Biochemist: The target is sulfite reductase from unclassified Desulfobacterales, possibly just one domain of it.

Target sequence: MPTVEYEGKTFTVDEDGFIDNFENWSPEWVRYVKTVEGIEELNDEHHKCVDFLQEYYKKNGIAPMVRVFSKVTGYKLKHIYELFPSGPGKGACKMAGLPKPTGCV

Starting nanobody, with both chains numbered sequentially: QVQLVESGGGLVQAGGSLRLSCVVSGSVTDYLSMGWYRQAPGKQRELVAAILSSGTTYYVDSVKGRFTISKDNAKKTVYLQMNSLKPEDTADYFCNLLLLGDRYEEVWGQGTQVTVSS

In silico complex, binder last:
Amino acid sequence: MPTVEYEGKTFTVDEDGFIDNFENWSPEWVRYVKTVEGIEELNDEHHKCVDFLQEYYKKNGIAPMVRVFSKVTGYKLKHIYELFPSGPGKGACKMAGLPKPTGCV
Amino acid sequence: QVQLVESGGGLVQAGGSLRLSCVVSGSVTDYLSMGWYRQAPGKQRELVAAILSSGTTYYVDSVKGRFTISKDNAKKTVYLQMNSLKPEDTADYFCNLLLLGDRYEEVWGQGTQVTVSS
């Protein structure tokens, strides 16, 4: 399994760079994905997106559809792409420590 | 069966305050979020504020700094404190509960009217 080392922490990732186990998620992972996404500075909205995605995943075992994401948070798809250049799946779900989603595009 | 009952709406002058309450009846052991949505005449229902079971909050930009969502788990109640009310806040306000299980489930209240006069 490929590994990533960042800020003294080692993460095991899949072929697409998603963390292999949600239980290994940490603040260091968030900062790592920030650098991969090219995000200059994380703000409250980034953290609130991660909070929603993690809560949803903990309760359902899968990532939410974008429609549900937008309905609960109020963040429209364009705004999600402004926050996460790779979008809700490869950006936001990855930062949240979720497995590679099939429904998030 | 889970039901939501809103209260606290009414007529208020611009600059005034109201506190909306939403009481959850029935057995609810786990939920994703509770929220307040509003619908003005001729408009679509829109998010006002939401709170996750974990406590994270969300607000539409037009109410940030003026409205506060909170919950009291012991009373099974979610609140919307609305300060510095403006005529454009006039709408029906609906409580929403998002439950998760084998399938997506939403519960809506009947709504409570808020009218803000200038």

Structural biologist: All structures here are models, and the effects on binding are estimates drawn from them that no experiment has tested.

Biochemist: With that nanobody as the template, what happens on changing its leucine 52 to lysine and tyrosine 58 to isoleucine?

Structural biologist: The mutant is predicted to impair binding severely. Both positions are in CDR2. In the template, Leu52 rests against the target's Phe52 and Glu55, while Tyr58 lies against its Lys48, Thr73 and Tyr75 and hydrogen-bonds to its backbone. The mutant has no reliable pose, perhaps because a hydrophobic contact gains a charge and a broad ring disappears.

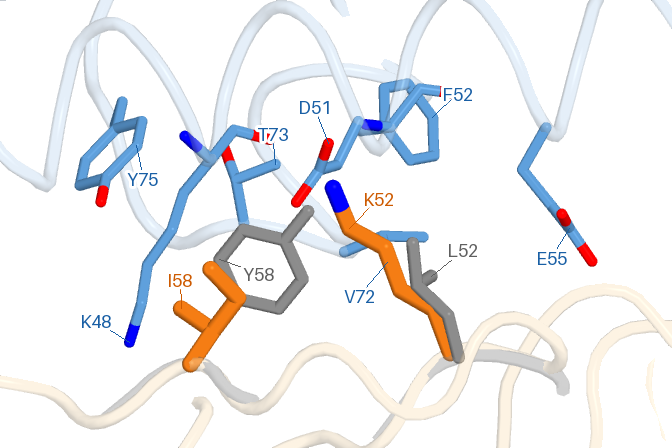
Leucine 52 to lysine and tyrosine 58 to isoleucine, overlaid on the template's pose near the target's Lys48, Phe52 and Glu55, with old side chains gray, new ones orange and target residues blue. In every panel, a dashed line is a polar contact in that particular model; the description keeps to bonds found in a majority of the models.

Biochemist: What about leucine 32 to phenylalanine with tyrosine 104 to lysine?

Structural biologist: That is computed to be highly unfavorable. Leu32 in CDR1 sits against the target's Glu55 and Tyr56, and Tyr104 in CDR3 covers its Val68. No convincing complex emerges. Phenylalanine may be too bulky, or lysine a poor partner for valine.

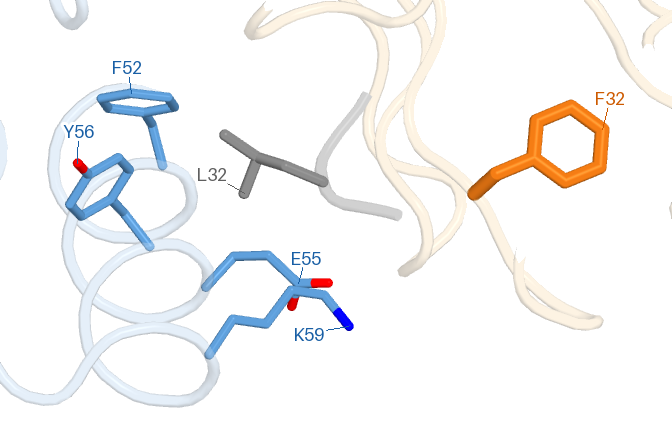
Leucine 32 to phenylalanine, overlaid on the template's pose near the target's Glu55 and Tyr56.

Biochemist: And tyrosine 58 to phenylalanine with leucine 98 to valine?

Structural biologist: Predicted binding is essentially unchanged, so the template stays. Phe58 loses the hydrogen bonds but still lies against the target's Lys48, Thr73 and Tyr75, suggesting that the ring matters more than the hydroxyl. Leu98 in CDR3 only grazes the target's Val72, and valine makes no lasting contact.

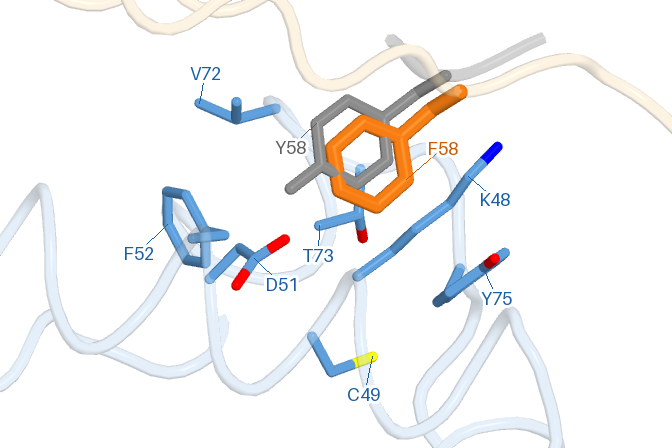
Tyrosine 58 to phenylalanine, beside the target's Lys48, Thr73 and Tyr75.

Biochemist: How does serine 33 to threonine with serine 54 to histidine fare?

Structural biologist: It is predicted to impair binding greatly. Ser33 in CDR1 just brushes the target's Val72, and Ser54 in CDR2 its Glu55. The mutant cannot be placed with confidence. Larger residues may not fit, though such faint contacts explain little.

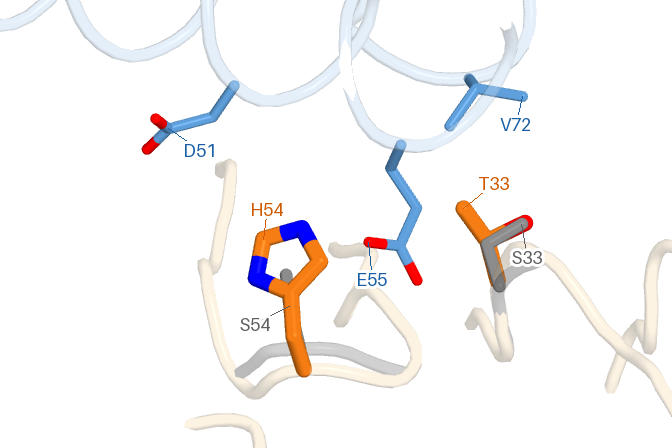
Serine 33 to threonine and serine 54 to histidine, overlaid on the template's pose near the target's Glu55 and Val72.

Biochemist: Suppose we change tyrosine 31 to leucine and threonine 57 to glutamate.

Structural biologist: The result is computed to be very unfavorable. Tyr31 in CDR1 hardly reaches the target's Lys59, and Thr57 in CDR2 bonds to its Lys48 through the main chain. Glutamate might seem a natural partner for lysine, yet no dependable pose appears. The contacts leave the cause unclear.

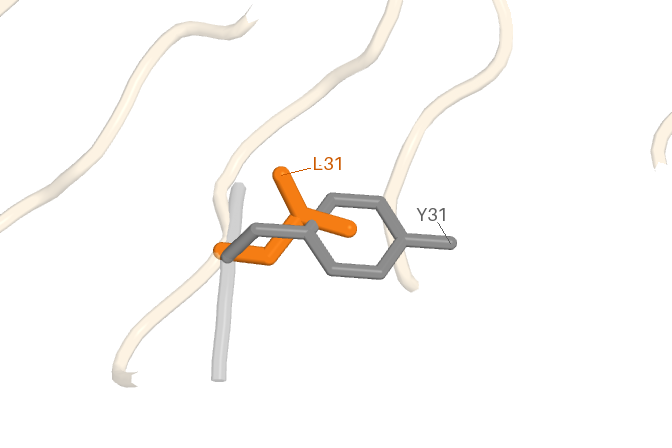
Tyrosine 31 to leucine, overlaid on the template's pose, with no target residue near enough to draw.

Biochemist: What of serine 33 to arginine and leucine 100 to lysine?

Structural biologist: They are predicted to impair binding sharply, leaving the pose uncertain. Ser33 lies at the edge of the target's Val72, and Leu100 in CDR3 leans on its Lys59. Adding positive charges near the target's Lys59 and Lys71 plausibly causes repulsion.

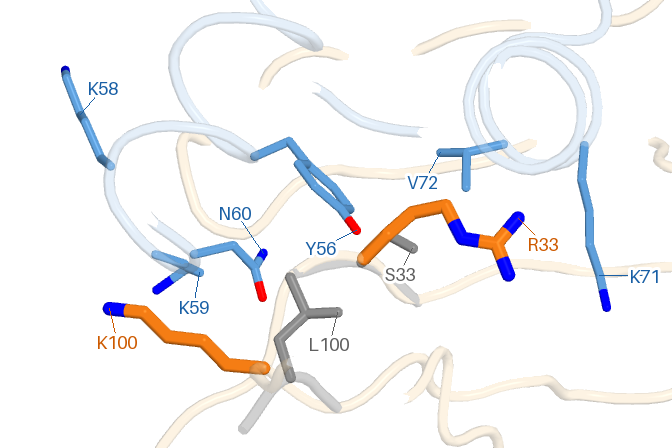
Serine 33 to arginine and leucine 100 to lysine, overlaid on the template's pose near the target's Lys59, Lys71 and Val72.

Biochemist: And tyrosine 58 to phenylalanine with tyrosine 104 to leucine?

Structural biologist: This mutant is predicted to improve binding and becomes the template. Phe58 trades its hydrogen bonds for packing against the target's Phe52, keeping Lys48, Thr73 and Tyr75. Leu104 takes over the contact with the target's Val68.

Elsewhere, the nanobody's Leu32 leaves the target's Glu55 and gains Val72, and its Thr57 adds a hydrogen bond to Lys48. Its Tyr37 and Thr56 lose bonds to the target's Lys71 backbone and Asp51, respectively. Better nonpolar packing may outweigh those losses, but neither change can take sole credit.

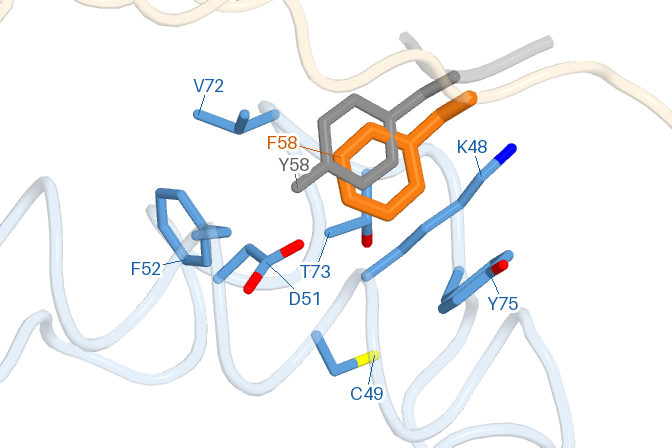
Tyrosine 58 to phenylalanine, among the target's Lys48, Phe52, Thr73 and Tyr75.

Biochemist: From there, what about alanine 50 to lysine and phenylalanine 58 to valine?

Structural biologist: The pair is computed to be strongly unfavorable, with no trustworthy pose. Ala50 in CDR2 skims the target's Val72, where a long charged chain may not fit. Valine is probably too short to span the four target residues that Phe58 touches.

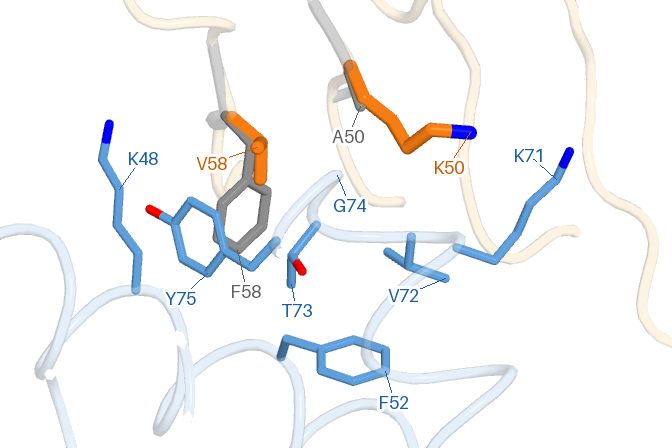
Alanine 50 to lysine and phenylalanine 58 to valine, overlaid on the template's pose near the target's Phe52, Val72 and Tyr75.

Biochemist: And tyrosine 31 to tryptophan with phenylalanine 58 to leucine?

Structural biologist: Those changes are predicted to impair binding heavily. In this template Tyr31 bonds through its backbone to the target's Lys59, and Phe58 fills the patch around the target's Phe52. The mutant finds no clear placement. Tryptophan may disturb CDR1, or leucine may be unable to replace a flat ring.

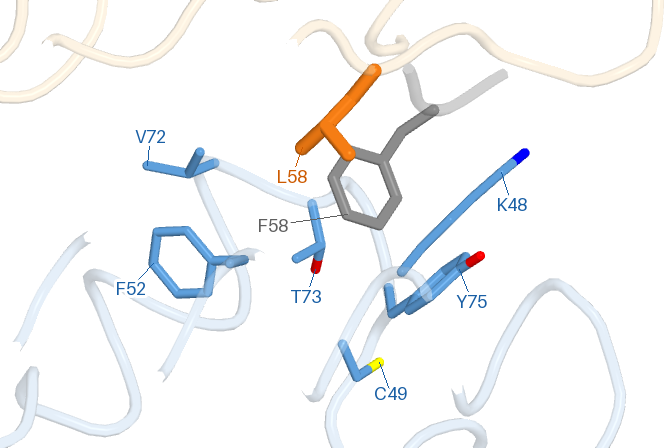
Phenylalanine 58 to leucine, near the target's Lys48, Phe52 and Tyr75.

Biochemist: How about threonine 57 to tyrosine and phenylalanine 58 to asparagine?

Structural biologist: That is computed to be deeply unfavorable, again without a credible pose. Thr57 bonds to the target's Lys48 through both backbone and side chain, which tyrosine is unlikely to reproduce. Small, polar asparagine also seems ill suited to the aromatic patch under Phe58.

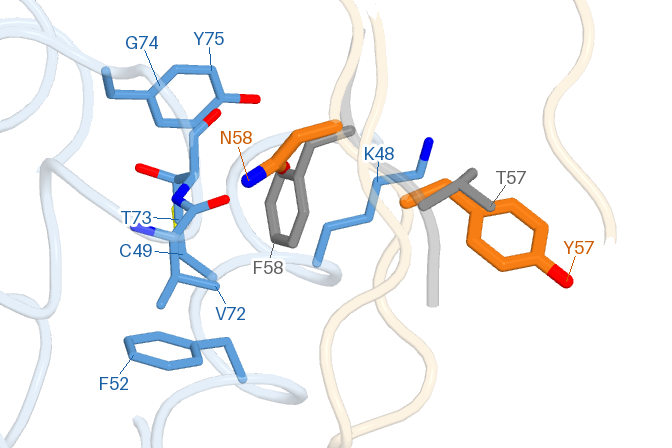
Threonine 57 to tyrosine and phenylalanine 58 to asparagine, overlaid on the template's pose near the target's Lys48, Phe52 and Tyr75.

Biochemist: What do leucine 32 to phenylalanine and phenylalanine 58 to tyrosine give?

Structural biologist: They are predicted to impair binding drastically. Leu32 nestles among the target's Phe52, Tyr56 and Val72, and the mutant has no settled pose. Since the starting nanobody accommodates Tyr58, and both mutants with Phe32 lose their pose, I suspect crowding at 32.

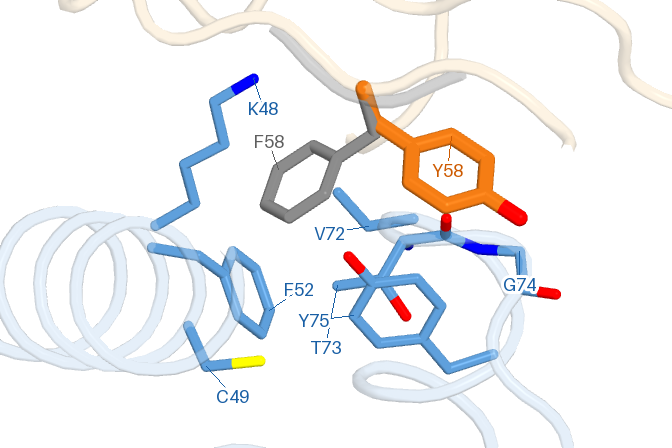
Phenylalanine 58 to tyrosine, overlaid on the template's pose near the target's Lys48, Phe52 and Tyr75.

Biochemist: And serine 54 to isoleucine with threonine 56 to valine?

Structural biologist: This is computed to be unfavorable. Ser54 makes backbone and side-chain hydrogen bonds to the target's Glu55, whereas isoleucine merely lies against Glu55 and Asp51. Val56 keeps threonine's packing on the target's Lys48 and Asp51, but the nanobody's Leu52 loses touch with Glu55. The likely cost is covering acidic groups without giving them a bonding partner.

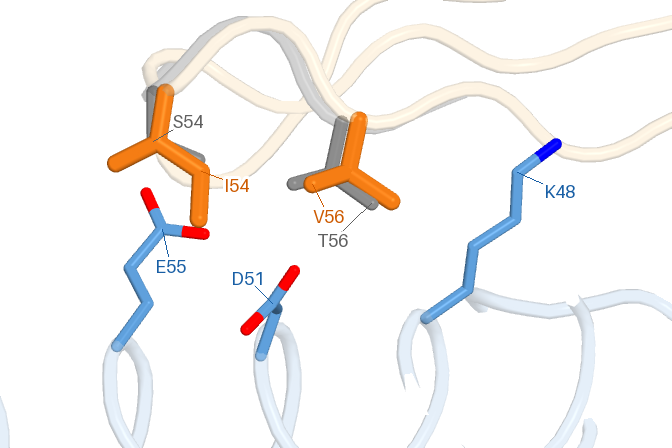
Serine 54 to isoleucine and threonine 56 to valine, beside the target's Lys48, Asp51 and Glu55.

Biochemist: What happens with serine 53 to glutamine and aspartate 102 to proline?

Structural biologist: The mutant is predicted to improve binding, and it becomes the template. Ser53 in CDR2 hydrogen-bonds to the target's Glu55 and Lys59, while glutamine keeps only the bond to Lys59. Neither residue at 102 contacts the target consistently. The contacts don't explain the gain, although proline could stiffen CDR3 in a useful shape.

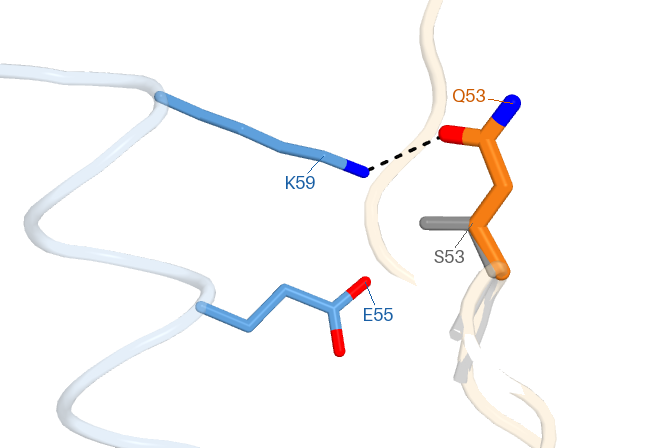
Serine 53 to glutamine, beside the target's Glu55 and Lys59.

Biochemist: On that template, what about leucine 52 to phenylalanine and phenylalanine 58 to tyrosine?

Structural biologist: They are computed to be very unfavorable, and the pose becomes unreliable. Leu52 fits against the target's Phe52 and Glu55, and Phe58 touches that same target phenylalanine. Enlarging both may overfill the space around it.

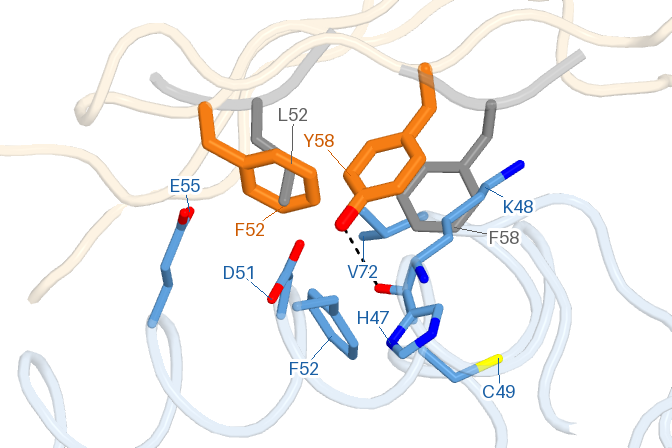
Leucine 52 to phenylalanine and phenylalanine 58 to tyrosine, near the target's Lys48, Phe52 and Glu55.

Biochemist: And threonine 56 to serine with leucine 98 to valine?

Structural biologist: A large loss is expected: the pair is predicted to impair binding. Thr56 rests on the target's Lys48 and Leu98 now on its Lys71, and the shorter replacements scarcely reach either. Leu104 gains contacts with the target's Arg67 and Lys71, apparently without compensating. Val98 appears in the earlier neutral mutant, so either Ser56 is responsible or Leu98 matters more in this template.

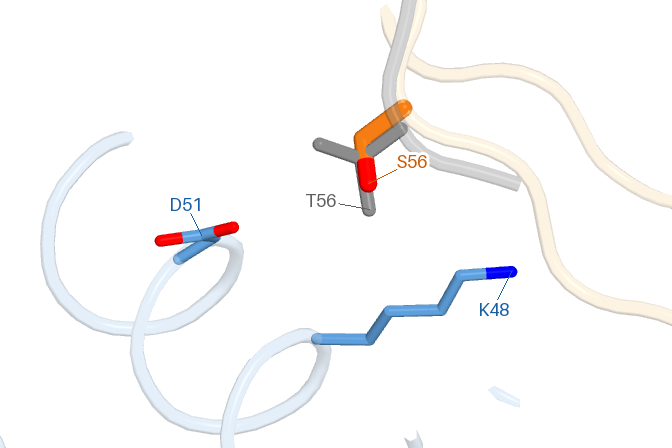
Threonine 56 to serine, beside the target's Lys48 and Asp51.

Biochemist: How do phenylalanine 58 to tyrosine and leucine 100 to arginine fare?

Structural biologist: They are computed to be strongly unfavorable. Tyr58 bonds to the backbone of the target's Lys48 but loses its packing on Phe52 and Tyr75. Arg100 exchanges leucine's packing on the target's Lys59 for hydrogen bonds to that residue's backbone and to Asn60. Pro102 and Leu104 also gain contacts with the target's Arg67. The added bonds seem not to repay the lost packing and the extra positive charge.

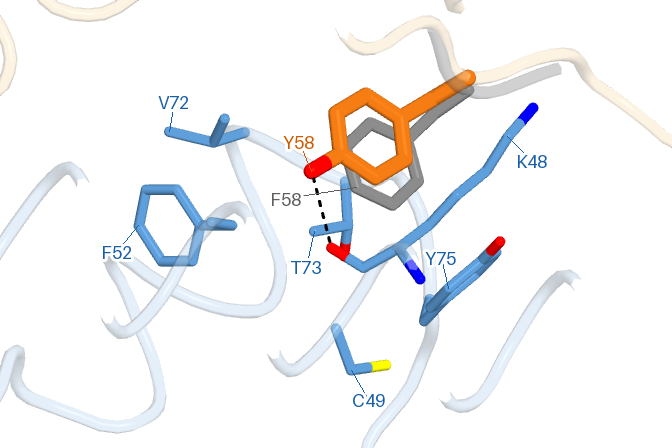
Phenylalanine 58 to tyrosine, among the target's Lys48, Phe52, Thr73 and Tyr75.

Biochemist: What about glutamine 53 to serine and leucine 104 to tyrosine?

Structural biologist: Restoring those starting residues is predicted to impair binding. Ser53 regains its bond to the target's Glu55 alongside Lys59, but Tyr104 only grazes the target's Val68, which leucine covers. That suggests leucine fits better, though the two effects cannot be separated.

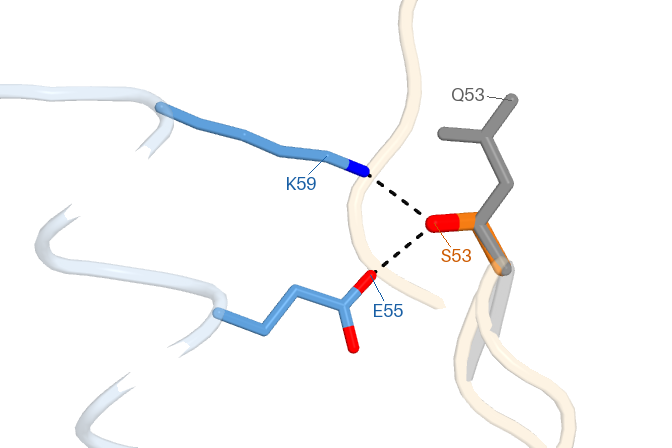
Glutamine 53 to serine, beside the target's Glu55 and Lys59.

Biochemist: And phenylalanine 58 to leucine with leucine 100 to isoleucine?

Structural biologist: This mutant is computed to be highly unfavorable. Leu58 touches the target's Lys48 and Val72 but gives up Phe52, Thr73 and Tyr75. Ile100 still leans on the target's Lys59, and Leu104 picks up its Lys71, so the missing ring is the likelier cause.

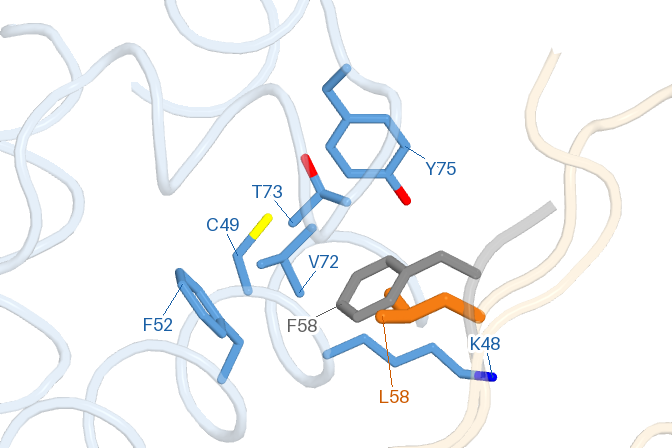
Phenylalanine 58 to leucine, among the target's Lys48, Phe52, Val72 and Tyr75.

Biochemist: What follows from leucine 32 to valine and phenylalanine 58 to tyrosine?

Structural biologist: Together they are predicted to impair binding greatly. Val32 keeps the target's Tyr56 but no longer reaches Val72. Tyr58 again bonds to the backbone of the target's Lys48 while losing Phe52 and Tyr75. Both changes appear to thin out the hydrophobic center.

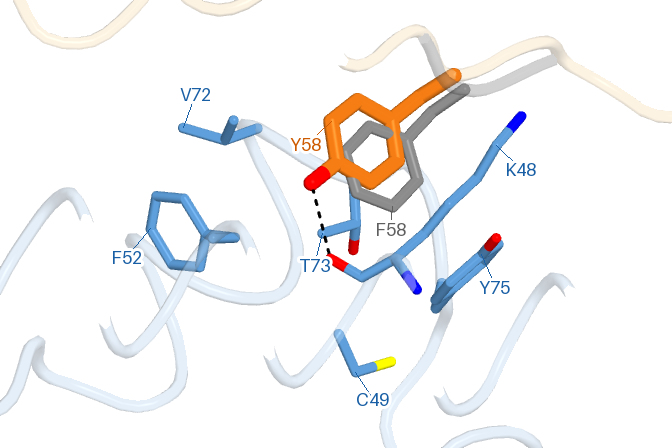
Phenylalanine 58 to tyrosine, near the target's Lys48, Phe52 and Tyr75.

Biochemist: Which design comes out best overall?

Structural biologist: The current template, carrying serine 53 to glutamine, tyrosine 58 to phenylalanine, aspartate 102 to proline and tyrosine 104 to leucine. These are predicted to improve binding greatly over the start, and the modeled interface is confident.

Final sequence: QVQLVESGGGLVQAGGSLRLSCVVSGSVTDYLSMGWYRQAPGKQRELVAAILQSGTTFYVDSVKGRFTISKDNAKKTVYLQMNSLKPEDTADYFCNLLLLGPRLEEVWGQGTQVTVSS

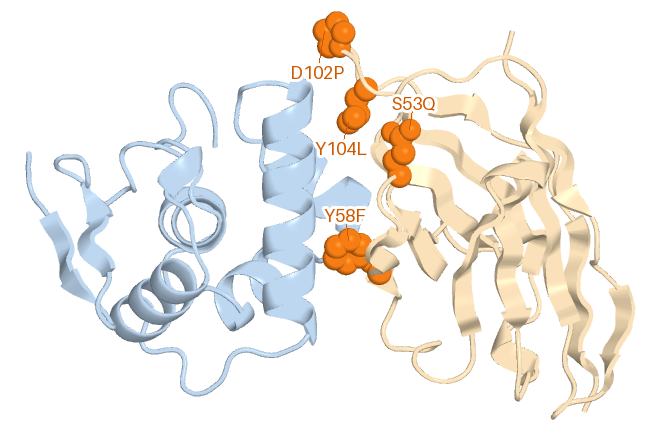
The whole final complex, with the target pale blue, the nanobody pale orange and side chains that differ from the start as orange spheres.

Biochemist: So what does this target want from a binder?

Structural biologist: The predictions favor closely fitted nonpolar side chains on its mostly helical face. At the center, the nanobody's Phe58 spans the target's Lys48, Phe52, Thr73 and Tyr75. Leucines suit the surroundings: 32 on the target's Tyr56 and Val72, 52 on Phe52 and Glu55, 98 on Lys71, 100 on Lys59 and 104 on Val68.

Around these, the models favor polar partners for the target's charges. The nanobody's Ser54 bonds to Glu55, its Thr56 and Thr57 hold Lys48, and its Gln53 and Tyr31 backbone bond to Lys59. Its Tyr37 and Glu106 engage the target's Lys71, and its Lys64 forms a salt bridge with Glu45. Pro102 may help indirectly.

Since every change comes with a partner, the cautions are inferences. The predictions argue against losing the ring at 58, resizing Leu32, enlarging Ser33 or Leu52, making 54 hydrophobic, or putting positive charge at 33, 50, 52, 100 or 104. They also argue against giving up snug packing merely to add a hydrogen bond.